The surface covered by this nanobody combined a helix near the target's N-terminus, the largely hydrophobic face of the neighbouring strands, and the loops around them. The target was a structural protein, or possibly one domain of it.

Target sequence: MARFDNAIALAKRLIKKNGQVVTLRGFSGTPAPDPNKPWKPGPNVPQDQPIEAVFLDYEQKYIDGELVRMGDQRVFMPADGLTVAPEVEGVILRGTETWKIVNVKPLAPNGQQIMYEIQVRQ

Starting nanobody: QVQLVESGGGLVQAGGSLRLSCAASGSLSDFFLVGWYRQAPGKQRELVAVISILGDTLYADSVEGRSTISSDNAKNTVYLQLSSLKPEDTAVYYCNALRFTDGGSSDDDDYWGQGTQVTVSS

Here is the predicted structure of the unmutated complex.
């Protein structure tokens, strides 16, 4: 834990210095609406939260048209302070742009979440 | 599995300069942070310098103004240029990299080289 405190602080500083505020849209379940059917949960609803994130292009050598497509981006974001973690099929909203999350790679040394790198696609 | 190989260490007189190299077996774009740490005999390992995937740099106070960290993505190599060397800079210098992984395991995120000795004579 202590041995990665410098890396956590560094990552947060670099994201804050270079990042922009975007919206992470996740989805979460709602309580069962019918008390006589407690096993039947309510619909998933969007949960929006602001995050600071950095967007980068993929290097050409990774673009294969299948797993990584032309126009996909790498998004780096801090992990702490999130109410909902990024998930595949979640969304990043940047201005008028909507980006679908297609992959999530956490950075979690010793189980402590520092950051996520997510792959996003329009 | 990533391997980091340091080179460029050696014996140098005080006031001299050295350039340390850290060659990665994979692409530098896979690492969020690549850095240099050092450990003198009987002391704890300490940060020297770090460069991020975004090109931002951070230096320890002890070497600020007399060190430069840089990357060469074509060669997958990170360099640490040290100048105005002092006997107190004598240490084993280690390259370290943080990589995002699919599983989020702590051991897969944190890579260290075997080290290169720097000895500064008075």
């Amino acid at each position: 834990m202590a041995r990665f405190d410098n890396a956590i602080a560094l990552a947060k500083r670099l994201i804050k210095k270079n990042g922009q505020v975007v919206t992470l849209r996740g989805f979460s379940g709602t309580p069962a609406p019918d008390p006589n059917k407690p096993w039947k949960p309510g619909p998933n609803v969007p949960q929006d939260q602001p995050i600071e994130a950095v967007f980068l292009d993929y290097e050409q050598k990774y673009i294969d048209g299948e797993l990584v497509r032309m126009g996909d981006q790498r998004v780096f974001m801090p992990a702490d302070g999130l109410t909902v973690a990024p998930e595949v099929e979640g969304v990043i909203l940047r201005g008028t742009e909507t980006w679908k999350i297609v992959n999530v790679k956490p950075l979690a040394p010793n189980g402590q979440q520092i950051m996520y790198e997510i792959q996003v696609r329009q | 599995q990533v391997q980091l190989v340091e080179s460029g260490g050696g014996l140098v007189q005080a006031g001299g300069s050295l350039r340390l190299s850290c060659a990665a077996s994979g692409s530098l774009s896979d690492f969020f942070l690549v850095g240099w740490y050092r450990q003198a005999p009987g002391k704890q390992r300490e940060l020297v310098a770090v460069i991020s995937i975004l090109g931002d740099t951070l230096y320890a106070d002890s070497v600020e103004g007399r060190s430069t960290i840089s990357s060469d993505n074509a060669k997958n190599t990170v360099y640490l240029q040290l100048s105005s060397l002092k006997p107190e800079d004598t240490a084993v210098y280690y390259c370290n990299a943080l990589r995002f992984t699919d599983g989020g395991s702590s051991d897969d995120d944190d890579y260290w080289g075997q080290g290169t000795q720097v000895t500064v004579s008075s």

Numbering runs sequentially along each chain, with no antibody scheme, and residues are the binder's unless marked as the target's. All structures and effects on binding below came from a prediction model, and none from a laboratory test. Each design was made from, and compared with, the best one so far, called the incumbent.

## Design 1: F100Y/S106E

In CDR3, F100 lay against target F76, K105, L107, M115, Y116 and E117, while S106 grazed the target loop around A108. The model said F100Y/S106E greatly weakened the interface.

It could not place the variant with confidence, so there were no new contacts to read. Burying a tyrosine hydroxyl may have been costly, but the glutamate could also have contributed.

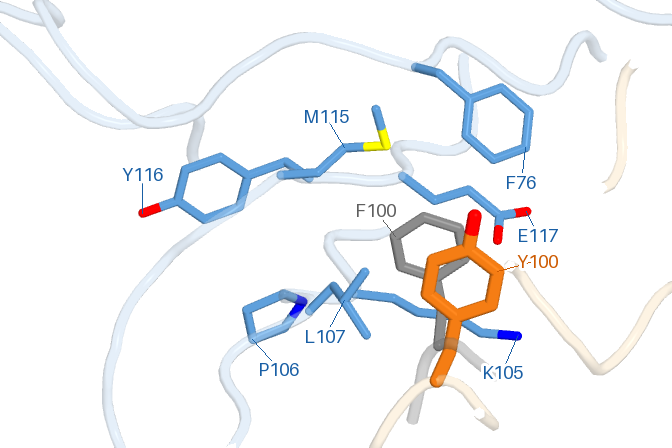
F100Y, with the old side chain in gray, the new in orange, and target residues including F76, L107 and M115 in blue. In every panel, a dashed line is a polar contact in that particular model; some don't hold up in repeat predictions, and the text doesn't count them.

## Design 2: L33T

L33 in CDR1 rested on L10 of the target helix. Given L33T, the variant was expected to surpass the incumbent in binding, and the mutation was kept.

T33 only brushed target L10, which S52 now packed against. S29 lost its contacts with target E59, and F32 left target F76. A shorter side chain perhaps let the helix settle more comfortably against CDR2.

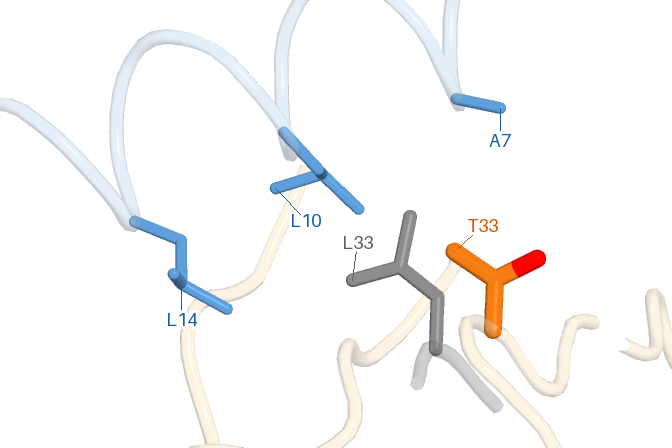
L33T beside target A7, L10 and L14.

## Design 3: T57W/D102V

The backbone of T57 in CDR2 hydrogen-bonded to target R13, and D102 in CDR3 just reached target K105. With T57W/D102V in place, predicted engagement was worse than the incumbent's, and both were dropped.

W57 made no lasting contact, and V102 only skimmed target K105 and P106. CDR1 gained hydrogen bonds, but S52 came off target L10 and L98 off target F4. Losing that packing and the backbone bond may have outweighed the gains.

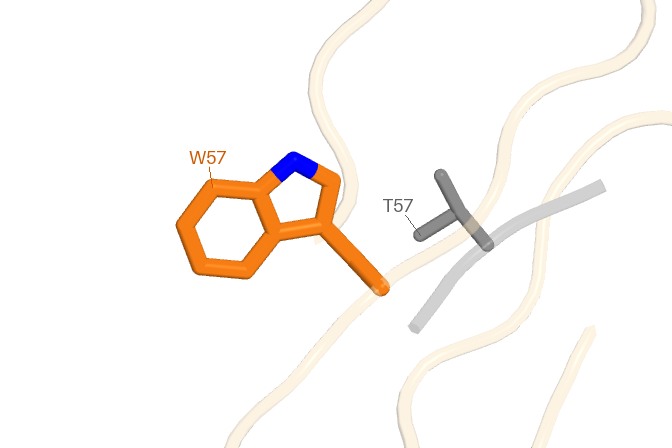
T57W, with no target residue near enough to draw.

## Design 4: I51F

I51 in CDR2 had only marginal contact with target L10. Modelled engagement of the target by the I51F variant waned, so isoleucine stayed.

F51 found no steady partner. D56 gained packing with target K17, but S52 and L98 again lost target L10 and F4. This position usually faces into the nanobody fold, so a larger ring may have disturbed its neighbours.

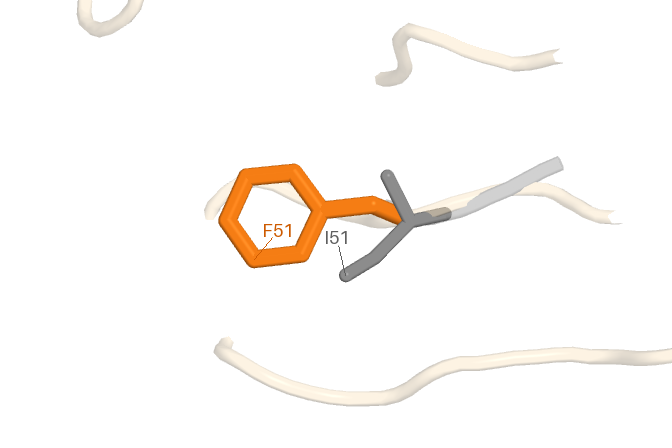
I51F, with no target residue within drawing distance.

## Design 5: F100I/D109H

F100 spread across the target strands, including F76, L107 and M115, and D109, further along CDR3, leaned on target P109. Going by the prediction, F100I/D109H probably impaired binding, and the incumbent stood.

I100 merely grazed target R74, F76 and E117, and H109 held no stable contact. A short, branched side chain seemed unable to cover the same surface as a flat ring, though either mutation could have caused the decline.

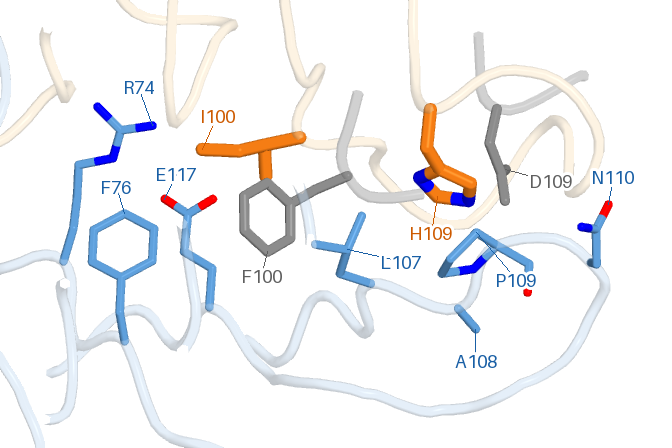
F100I and D109H with target residues including R74, F76, P109 and E117.

## Design 6: L98F/S106G

L98 in CDR3 sat against target F4, while S106 had no consistent partner. Following L98F/S106G, computed binding was reduced, and the pair was discarded.

F98 met target A7, G106 remained free, and the binder shifted. F32 traded target L107 for F76, S52 lost target L10 and I53 lost target F76, although S29 regained target E59. The bulkier ring may have pushed the nanobody into a poorer fit.

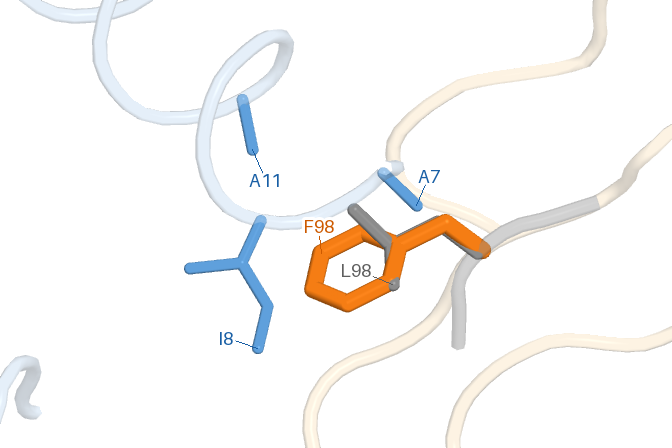
L98F near target A7, I8 and A11, with the old binder overlaid on the new pose.

## Design 7: D56E/D109Y

D56 in CDR2 formed a salt bridge with target K17, and D109 touched target P109. The model said D56E/D109Y strengthened the interface, making this the incumbent.

E56 gave up the salt bridge and lay against target L14, while Y109 extended across target L107, A108 and P109. An aromatic ring suits such a nonpolar stretch and was a plausible source of the gain, but the mutations were not tested separately.

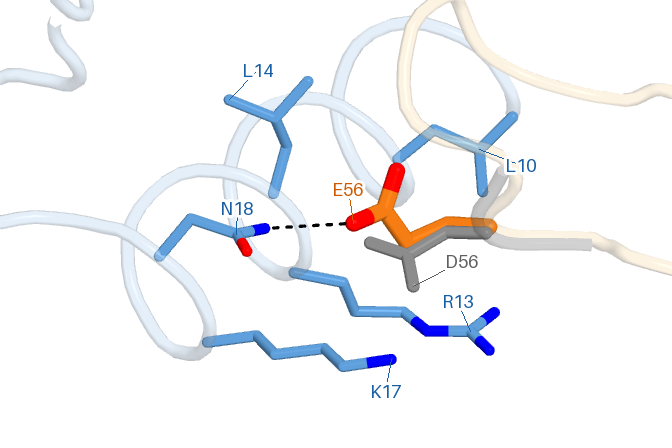
D56E facing target L10, R13, L14, K17 and N18.

## Design 8: F32S/D110Y

F32 in CDR1 bridged the target's helix (A7, A11) and strands (L107, M115). D110 in CDR3 made a salt bridge with target R3 and touched target F4. Given F32S/D110Y, the variant was expected to fall far short of the incumbent in binding, and it was set aside.

No reliable binding arrangement emerged. Removing a central hydrophobic ring and a charge pair together presumably cost too much, with each one's share unknown.

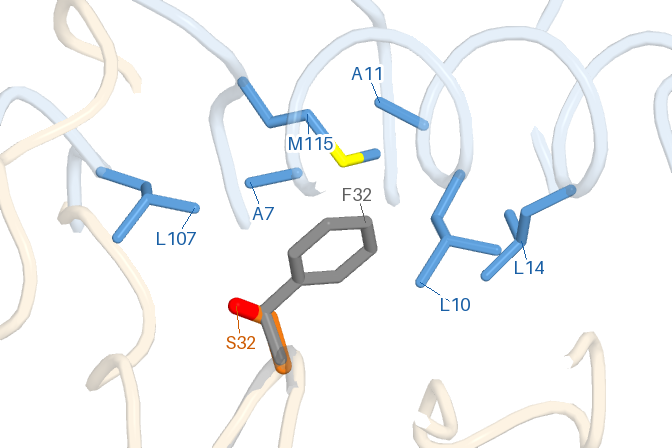
F32S among target residues including A7, A11, L107 and M115, with the variant laid onto the earlier pose.

## Design 9: N96G/L98F

At the base of CDR3, N96 lightly touched target R3, and L98 rested on target F4. With N96G/L98F in place, the modelled target was engaged far worse than by the incumbent, so neither was kept.

G96 had no steady contact, while F98 reached target F4, A7 and L107. F32 lost target A7 and L107 and picked up target F76, which suggested two rings competing for one space. Glycine may also have loosened the base of the loop.

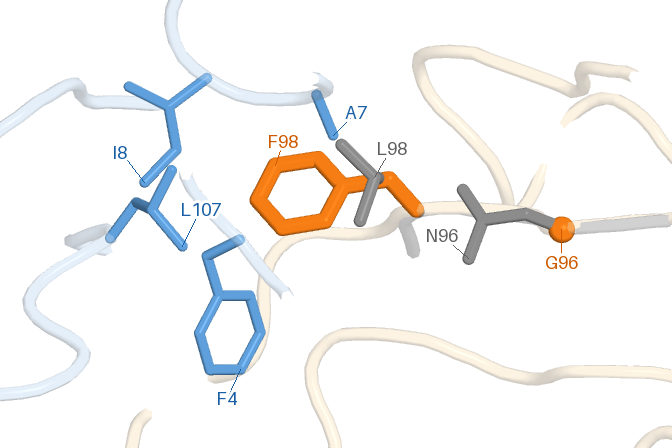
L98F and N96G with target F4, A7, I8 and L107, the old binder superimposed on the new pose.

## Design 10: F100G/T101I

F100 covered its broad patch on the target strands, and T101 shared a backbone-to-backbone hydrogen bond with target P106. Predicted engagement by the F100G/T101I variant waned sharply, and the incumbent remained.

I101 preserved that bond, but G100 scarcely reached target K105, P106 and L107, and F32 lost target A7. The missing ring was the likelier cause, since glycine has no side chain to fill its place.

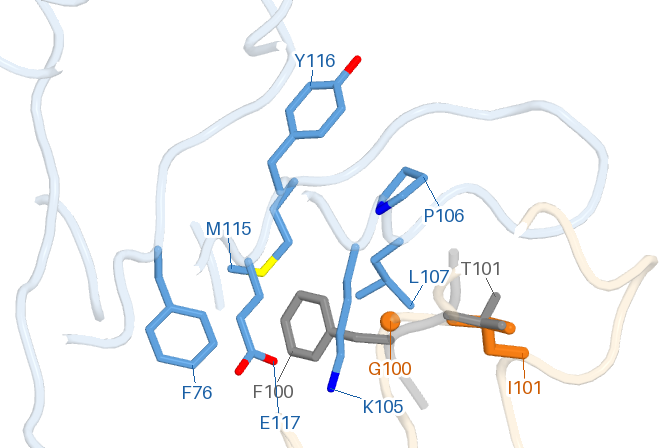
F100G and T101I with target residues including F76, P106, L107 and M115.

## Design 11: S27L/Y109M

S27 in CDR1 skimmed target E59, K61 and Y62, and Y109 covered target L107, A108 and P109. In the model, S27L/Y109M probably impaired binding, and it went no further.

L27 packed against target K61 and Y62, M109 retained the tyrosine's partners, and S29 and S106 added contacts. These contacts did not explain the decline.

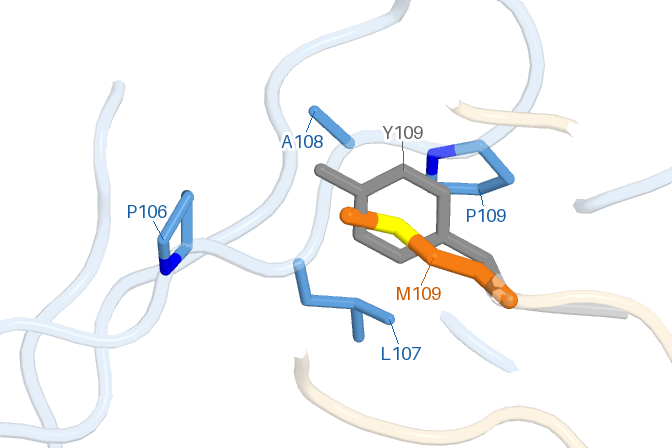
Y109M alongside target P106, L107, A108 and P109.

## Design 12: S52G/D108S

S52 in CDR2 pressed on target L10, whereas D108 in CDR3 had no stable contact. Following S52G/D108S, predicted binding was enhanced, and both were carried forward.

G52 only grazed target L10, and S108 stayed free. New packing appeared elsewhere: S27 on target Y62, I53 on target L14 and F100 on target P106. Glycine may have let CDR2 seat more closely, or removing a charge may have eased repulsion within the aspartate-rich CDR3.

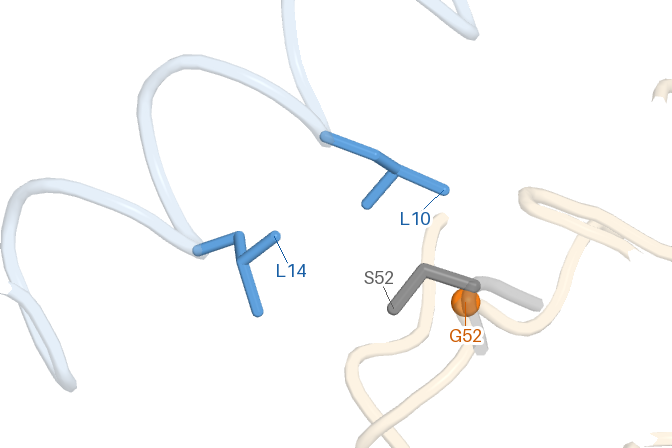
S52G next to target L10 and L14.

## Design 13: D102E/Y109W

D102 made glancing contact with target N103 through P106, and Y109 lay over target L107 through P109. The model said D102E/Y109W weakened the interface, so the incumbent held.

E102 formed a salt bridge with target K105, W109 kept the tyrosine's partners, and T33 gained packing with target L10. F100 lost target P106, which hinted that the larger side chains had nudged CDR3. An exposed salt bridge often adds little, because water competes for both charges.

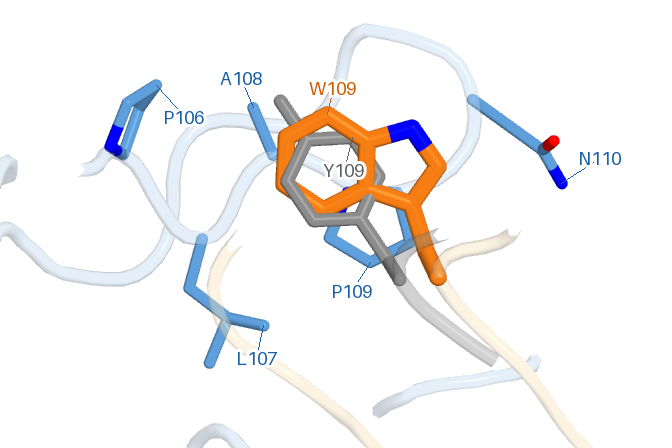
Y109W with target P106 through N110.

## Design 14: T33L/Y109D

These mutations restored starting residues where T33 brushed target L10 and Y109 covered target L107 through P109. Given T33L/Y109D, binding was expected to fall short of the incumbent's, and T33 and Y109 stayed.

L33 packed against target A7 and L10, but D109 hardly reached target A108 and P109, and F100 lost target P106 and Y116. This fitted the earlier gains at these positions without showing which reversal mattered more.

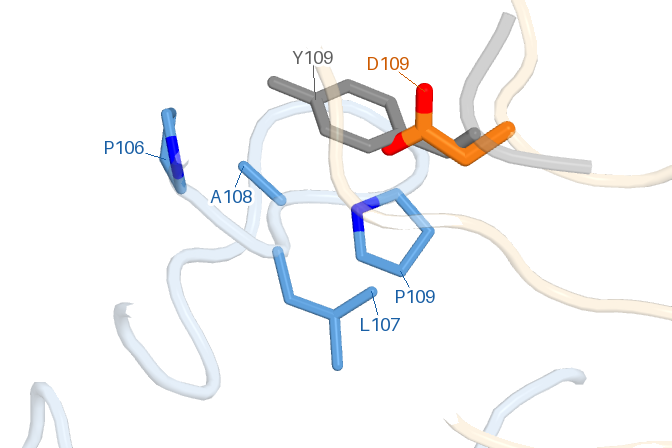
Y109D beside target P106, L107, A108 and P109.

## Design 15: E56D/S106G

E56 leaned on target L14, and S106 had no steady partner. With E56D/S106G in place, the target was predicted to be engaged better than by the incumbent, which this design replaced.

D56 recovered the salt bridge with target K17 and packed against it, while G106 made no lasting contact. The shorter acid perhaps suited that lysine better, which would mean tyrosine drove the gain in design 7. Extra loop flexibility from glycine could also have helped.

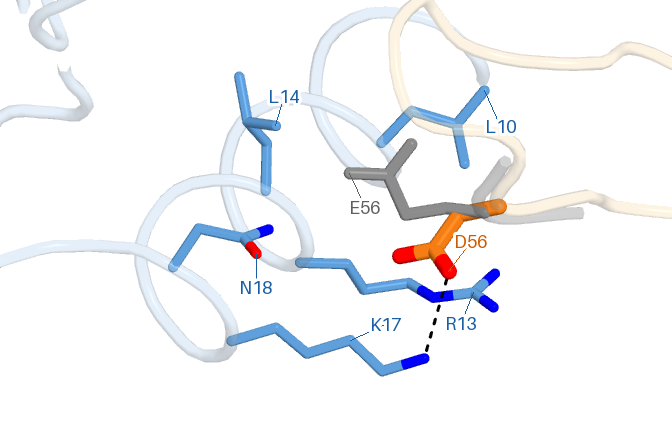
E56D with target L10, R13, L14, K17 and N18.

## Design 16: V50P

V50, at the start of CDR2, touched target N6 and L10. Computed engagement by the V50P variant waned, and valine was retained.

P50 kept only target L10, and I53 lost target L14. Proline lacks a backbone NH and fits poorly in strands, so it may have distorted the entry into CDR2.

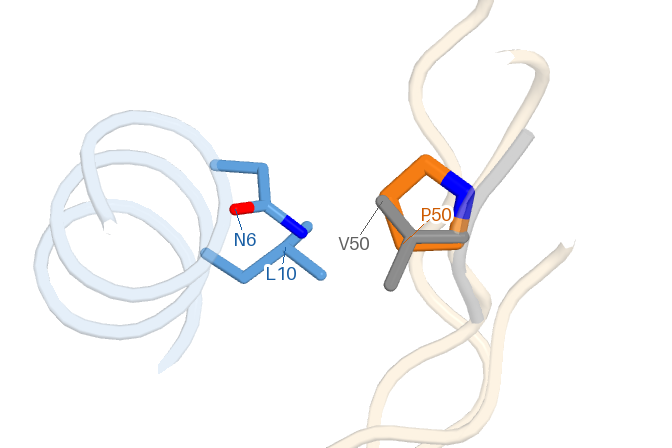
V50P near target N6 and L10.

## Design 17: D30Y

D30 in CDR1 hydrogen-bonded to target Y62. According to the prediction, D30Y probably made no difference to binding, and the incumbent was kept.

Y30 packed against target Y62 instead, apparently exchanging a polar contact for a ring contact of similar worth.

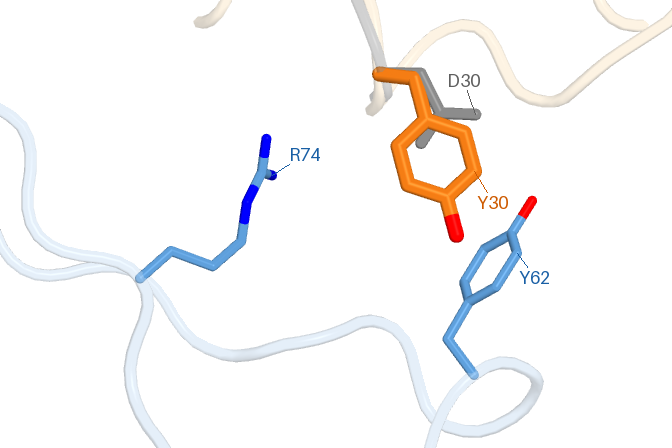
D30Y beside target Y62 and R74.

## The resulting nanobody

Design 15 was the overall best, with far better predicted binding than the start and a confidently modelled interface. It carried L33T/S52G/S106G/D108S/D109Y, with position 56 back at aspartate.

Final sequence: QVQLVESGGGLVQAGGSLRLSCAASGSLSDFFTVGWYRQAPGKQRELVAVIGILGDTLYADSVEGRSTISSDNAKNTVYLQLSSLKPEDTAVYYCNALRFTDGGSGDSYDYWGQGTQVTVSS

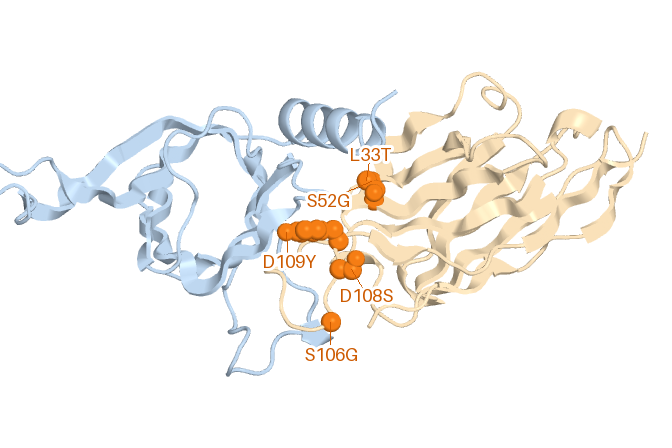
The whole final complex, with the target in pale blue, the binder in pale orange and side chains that differ from the start as orange spheres.

## What this target wants

The predictions favored an interface built on aromatic rings: F32 between the target's helix and strands, F100 across the strands, and Y109 over target L107 through P109. Designs replacing any of these fared worse, although each also carried a second mutation. Against the target helix, the favored arrangement was aliphatic packing from V50, I53, L54 and L58, with small residues at 33 and 52. Around it, D56 and D110 paired with target K17 and R3, and the backbones of T57 and T101 bonded to target R13 and P106. Position 30 accepted either aspartate or tyrosine.

The predictions argued against phenylalanine at 51 and proline at 50 and, from paired mutations only, against large rings at 57 and 98. They generally favored keeping the central rings seated, since extra contacts from bigger side chains often failed to improve modelled binding.